# Mutating a minibinder against ribose 5-phosphate isomerase B

The target was ribose 5-phosphate isomerase B from Bacillota.

Target sequence: MKIAIACDHAGPSLKAKVVAHLKDKGIEVADFGTDDTRPVDYPDYALKVAQAVASGQADLGILICGTGIGMSICANKVKGIRCALCSDTFSAHATRQHNDANVLAFGERVVGEGLALDIVDAFVDTGFSGAERHRARIDKITAIEEKYFK

Starting binder sequence: GYEEYLRALGREFEAFFKPLLRVLKRELRKAKTVREAEAFARAVDRELERLRVEMARKLSEDEFKVFRKAAHEMFKEFMAFYFEVEEELEKLE

Computed backbone of the complex, before any changes:
Amino acid sequence: MKIAIACDHAGPSLKAKVVAHLKDKGIEVADFGTDDTRPVDYPDYALKVAQAVASGQADLGILICGTGIGMSICANKVKGIRCALCSDTFSAHATRQHNDANVLAFGERVVGEGLALDIVDAFVDTGFSGAERHRARIDKITAIEEKYFK
Amino acid sequence: GYEEYLRALGREFEAFFKPLLRVLKRELRKAKTVREAEAFARAVDRELERLRVEMARKLSEDEFKVFRKAAHEMFKEFMAFYFEVEEELEKLE
């Protein structure tokens, strides 16, 4: 499994801890920055992760900013990306199981380090259910992309 | 030594969580609607988070990592069961 990760200038400290945690689990990590607190534009970093996931270069993506909201908005503009903004482990499990989300977003000002690692583990360790009703709903998301992302 | 101590501690946490998981599964099975099942699962999630916060204060960093792993594995198994129950309840709609 390979995971793409990025953050804006609010998230380098938390991103570093998430990267270390994933490597301790034996997961390959592609870290797209940023690596210091100099201000950056979060869409540039969301795009790097979203493109890596959409192209199949990474299996899943993780995006961190102050709230996670901007990251999720931007990632969801990329065709094939289903980015879930999660602030608890129940949601991280559910979005993988029901929505087949492939990118996780969260905010370093919203979740603490411990909860962030628990959310990441829930996201990474949960698979899609395969249930027909969930596949049908995902197909409708795909149809939206096909119709409007031209 | 210290590593053996941590492995033993992990087994103790797993032994604590195992009967708890059985109780949680039994209580979840009593749910009659998807709404009831979800409410229970969210409550379990909140209580487990409270426990993780408390244990983070009481345990060393290494000890807490062992606890967190055991808690994660228990909740993962609980959530797998939750999704089975939820699926069954939705078929009754």

All structures and binding effects described here were computed, and none was measured.

## Mutant 1: G10A

G10A left predicted affinity about level with that of the starting design. Position 10 lay in the binder's first helix, and neither glycine nor alanine made a lasting contact with the target. Alanine generally suits a helix better than glycine does, but any such benefit did not show here. The starting design remained the incumbent, the best design so far.

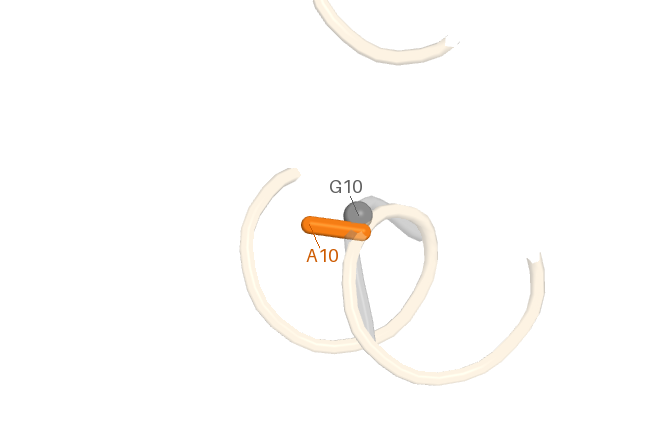
G10A in close-up, with the old side chain gray and the new one orange; target residues, blue in these views, are too distant to appear here. Here and below, any dashes link polar atoms that lie close in one sampled model; a bond that most other predictions lack is treated as absent in the text.

## Mutant 2: F83L

The calculation favored F83L. In the binder's third helix, Phe83 had rested against the target's His93, Ala94, Gln97 and His98. The smaller leucine kept Gln97, gave up the others and reached Ser129.

Other binder residues gained contacts too: Phe75 met the target's Phe90, Lys76 met its Asp125, and Met79 formed a backbone hydrogen bond with its Gln97. One reading is that removing the bulky ring let the helix settle more comfortably along the target. The F83L mutant became the incumbent.

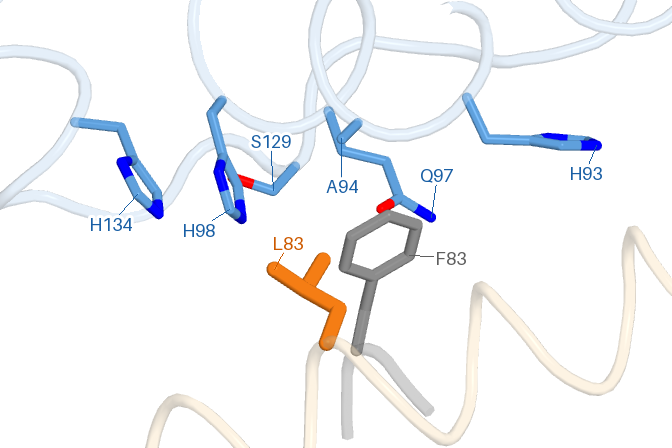
F83L with the target's His93, Ala94, Gln97, His98, Ser129 and His134.

## Mutant 3: E86P

E86P scored far below the incumbent. Glu86, about a turn beyond Leu83, had hydrogen-bonded to the target's His98 and formed a salt bridge with its Arg133. Proline held on to neither.

Although the binder's Leu83 picked up His98, its Glu38 and Phe75 both lost touch with the target's Phe90. Proline lacks the backbone NH needed for helical hydrogen bonding, so a distorted third helix may have compounded the loss of the acidic side chain. Glu86 was kept.

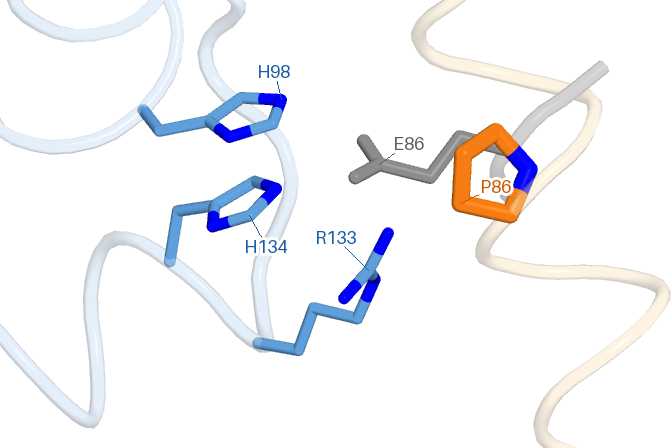
E86P beside the target's His98, Arg133 and His134.

## Mutant 4: E86K

With E86K, predicted affinity was much lower than the incumbent's. Lysine still hydrogen-bonded to the target's His98 and lay against it, but the salt bridge with Arg133 was gone. Elsewhere, the binder's Glu73 no longer sat close to the similarly charged Asp125 of the target.

Lysine is comfortable in a helix, so the likelier problem was charge: a positive group now stood where a negative one had paired with arginine. The His98 contact was evidently not enough, and the mutation was dropped.

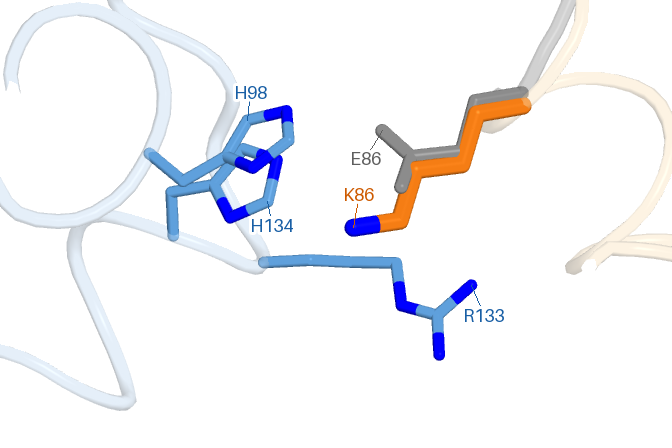
E86K and the target residues His98, Arg133 and His134.

## Mutant 5: R68I

R68I was strongly disfavored by the calculation. From the third helix, Arg68 had leaned against the target's Leu117, hydrogen-bonded to that residue's backbone, and formed salt bridges with Asp118 and Asp121.

With isoleucine, the binder could not be placed reliably on the target, so there were no new contacts to interpret. A short, branched hydrocarbon can supply neither charge nor side-chain hydrogen bonds, which suggests that Arg68 had been a polar anchor. The incumbent stood.

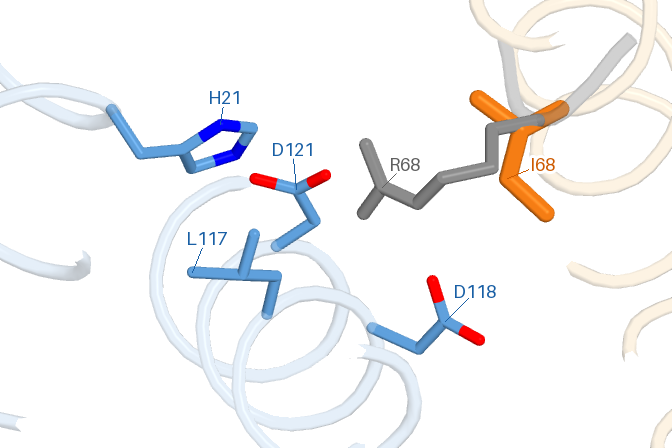
R68I shown with the target's His21, Leu117, Asp118 and Asp121.

## Mutant 6: E86N

E86N ranked lower than the incumbent. Where glutamate had bonded to the target's His98 and Arg133, asparagine only grazed them. Its amide can make hydrogen bonds, but it is neutral and one carbon shorter, so it probably lacked both the charge and the reach for this site. The penalty was milder than with proline or lysine, and Glu86 stayed.

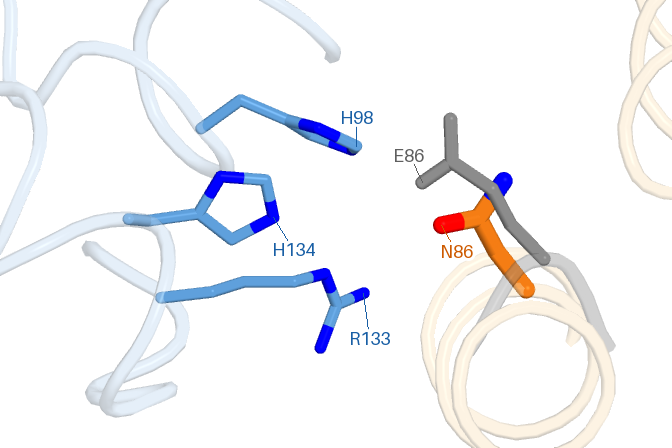
E86N near His98, Arg133 and His134 of the target.

## Mutant 7: R42E

R42E was predicted to diminish binding. Arg42, in the binder's second helix, had lain against the target's Phe90, and glutamate did the same, so the contacts did not explain the decline. Possibly a negative charge was unwelcome near the target's Asp88, which already had the binder's Asp45 close by. The mutation was not carried forward.

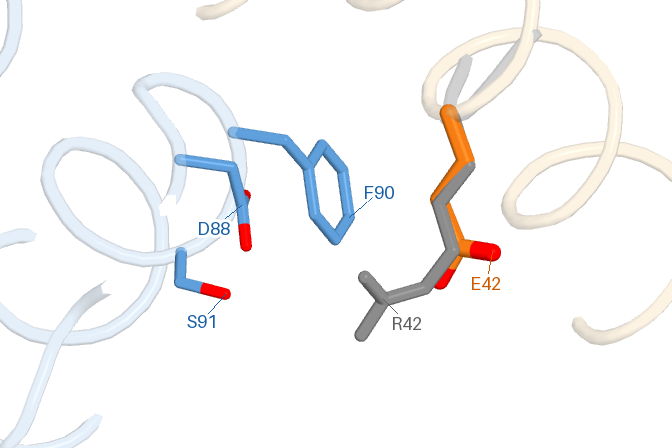
R42E with the target's Asp88, Phe90 and Ser91.

## Mutant 8: M79K

M79K ranked far lower than the incumbent. Met79, in the third helix, had nestled against the target's Phe90 and His93 and made a backbone hydrogen bond with Gln97. The lysine mutant yielded no dependable model of the complex.

The two side chains are similar in length, but lysine ends in a charged group that is costly to shield from water. The aromatic surface here probably needed methionine's flexible, nonpolar chain, and Met79 was retained.

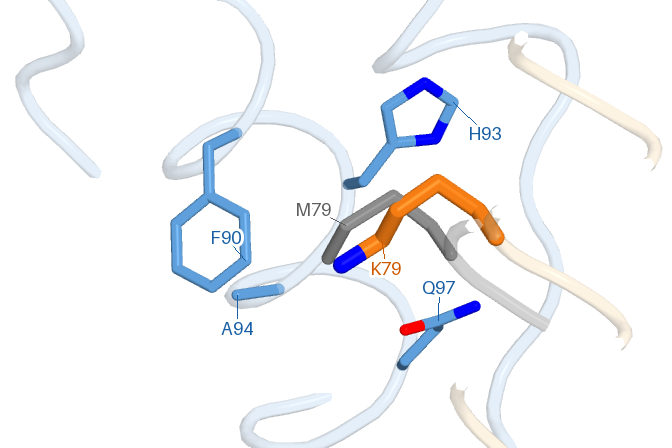
M79K alongside the target's Phe90, His93, Ala94 and Gln97.

## Mutant 9: R42L

Predicted affinity was lower with R42L. Leucine, like arginine, touched the target's Phe90, while farther along the second helix the binder's Glu49 lost contact with the target's Leu115.

Because neutral leucine also fell short, repulsion from Asp88 could not be a general explanation at this position. Both replacements removed a long, positive side chain, which may have suited the Phe90 ring or the acidic surroundings. That remained an inference, and the incumbent kept Arg42.

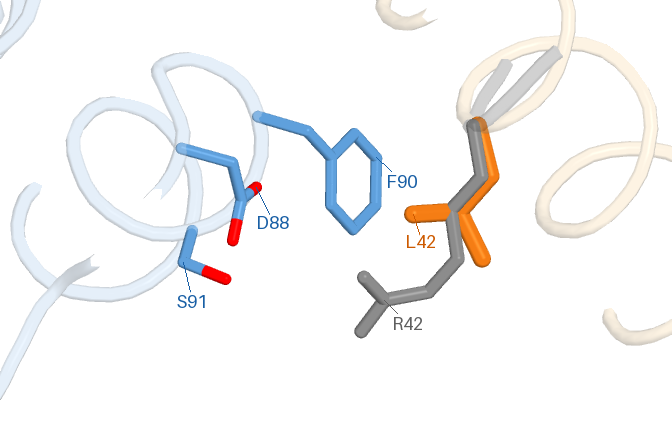
R42L next to the target's Asp88, Phe90 and Ser91.

## Mutant 10: E86D

The calculation disfavored E86D. Aspartate preserved the salt bridge with the target's Arg133 but lost the hydrogen bond to His98, presumably because it is one carbon shorter than glutamate.

This complemented the lysine mutant, which had kept His98 and lost Arg133. Among the residues tried here, only glutamate appeared to have the charge and length to engage both, and it stayed in place.

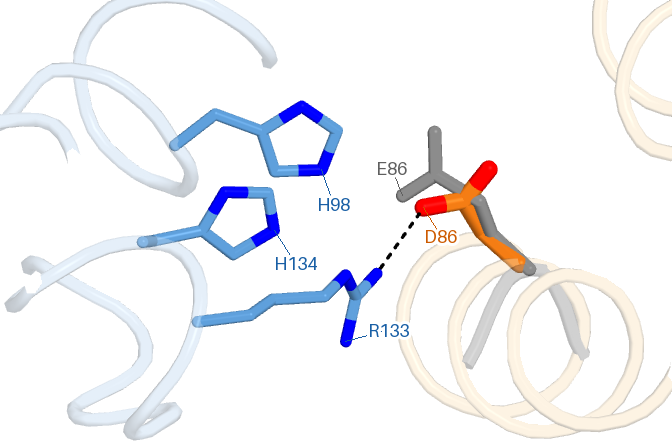
E86D with His98, Arg133 and His134 on the target.

## Mutant 11: A71K

A71K was predicted to boost binding. Ala71, in the third helix, had made no lasting contact with the target, whereas lysine reached Asp118 and formed a salt bridge. The binder's Arg52 also shifted, resting against the target's Gly114 instead of Asp118 while keeping its salt bridge to that aspartate.

The gain plausibly came from giving an unused position a long, positive side chain facing an acidic patch. This mutant, carrying both F83L and A71K, became the incumbent.

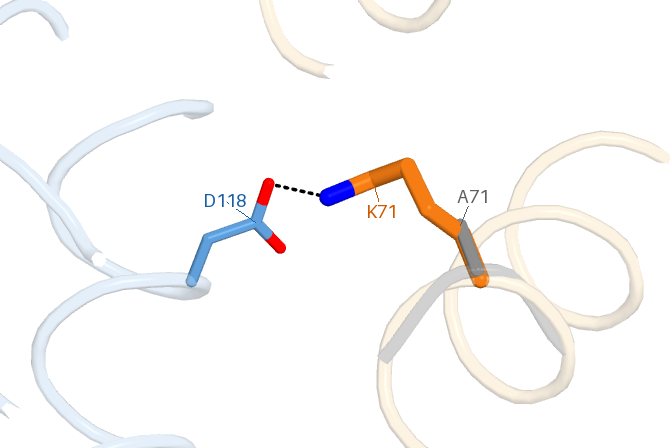
A71K and the target's Asp118.

## Mutant 12: R68K

R68K scored below the new incumbent. Lysine kept the salt bridge with the target's Asp118, but lost the one with Asp121 and the contacts with Leu117, hydrogen-bonding to the backbone of Gly114 instead. A new hydrogen bond from the binder's Lys76 to the backbone of the target's Asp125 did not make up the difference.

Lysine fared better than isoleucine had, so positive charge seemed to supply part of what was needed. Arginine's broad guanidinium group, able to engage several partners at once, probably supplied the rest. Arg68 was kept.

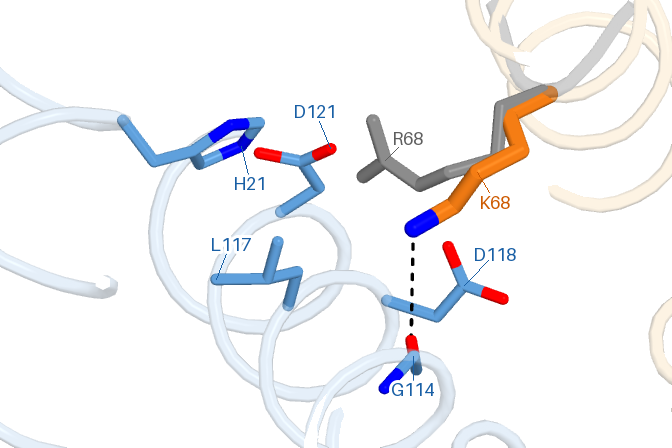
R68K among the target's His21, Gly114, Leu117, Asp118 and Asp121.

## Mutant 13: K76R

K76R made no appreciable difference to predicted binding. In the third helix, both lysine and arginine lay against the target's His93 and Asp125. Unlike position 68, this site apparently had no extra use for a guanidinium group, and the incumbent retained lysine.

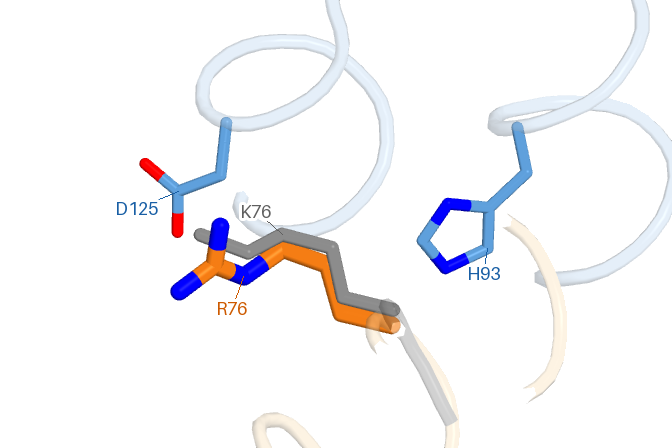
K76R with the target's His93 and Asp125.

## Mutant 14: E90W

E90W ranked about even with the incumbent. The binder's Glu90, near the end of the third helix, had both touched the target's Arg133 and formed a salt bridge with it. Tryptophan kept the contact without the charge pairing.

An aromatic ring can interact well with arginine and may have offset the loss. Alternatively, this salt bridge may have contributed little. The mutation was not adopted.

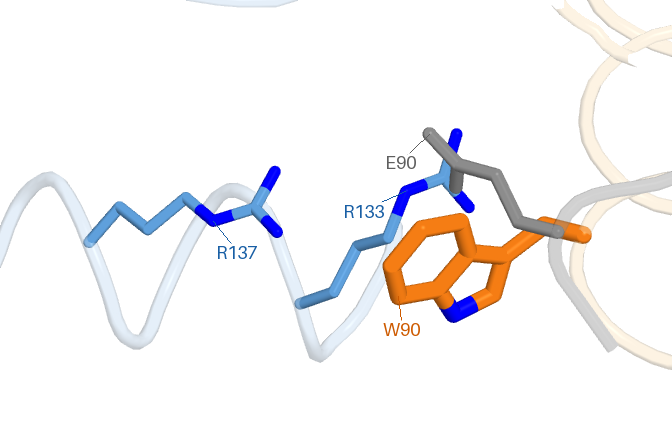
E90W beside the target's Arg133 and Arg137.

## Mutant 15: K71H

The calculation disfavored K71H. Lys71's salt bridge with the target's Asp118 disappeared, and histidine found no stable partner. The binder's Lys76 gained a hydrogen bond to the backbone of the target's Asp125, and its Glu49 no longer sat near Asp118, but neither change rescued the mutant.

Histidine is shorter than lysine and mostly uncharged at neutral pH. Together with the alanine comparison, this suggested that position 71 benefited from reach and positive charge. Lys71 stayed.

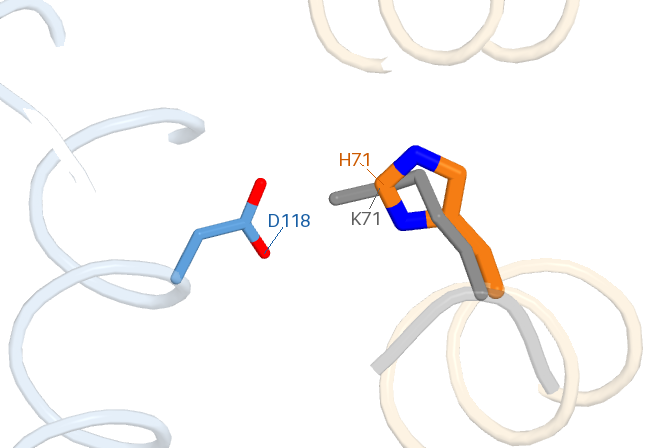
K71H shown with Asp118 of the target.

## The final design

The best design carried F83L and A71K. It ranked far higher than the starting binder, and its interface was predicted with confidence.

Final binder sequence: GYEEYLRALGREFEAFFKPLLRVLKRELRKAKTVREAEAFARAVDRELERLRVEMARKLSEDEFKVFRKAKHEMFKEFMAFYLEVEEELEKLE

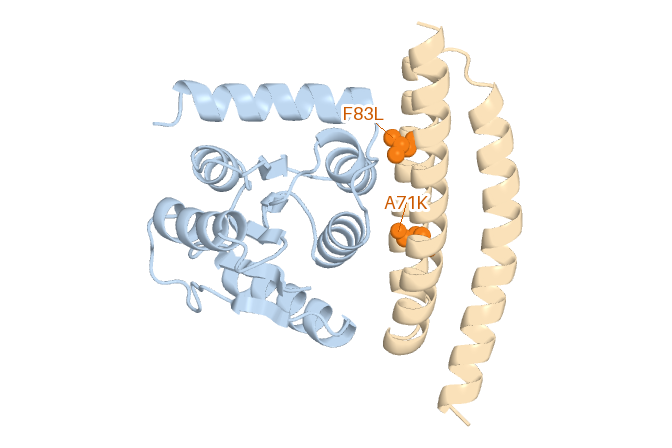
The whole final complex, with the target pale blue, the binder pale orange and the side chains that differ from the start as orange spheres.

## What this target wants from a binder

At the target's acidic patch, the predictions favored long, positive side chains: arginine at binder position 68 to span Asp118 and Asp121, and lysine at 71 to pair with Asp118. The binder's Arg52 also bridged to Asp118, though it was never varied.

Around the target's Phe90 and His93, the calculation preferred nonpolar methionine to lysine at binder position 79, with the untested Phe75 and Tyr82 alongside. It also favored arginine at 42, for less clear reasons, and leucine over the bulkier phenylalanine at 83. Facing the target's His98 and Arg133, binder position 86 did best with glutamate.

Binder positions 10, 76 and 90 tolerated the replacements tried, without predicted gain. The changes to avoid, by these predictions, were above all isoleucine at 68, lysine at 79, and proline or lysine at 86. Even the conservative R68K and E86D lowered predicted affinity, suggesting that those sites needed a matching shape as well as a matching charge.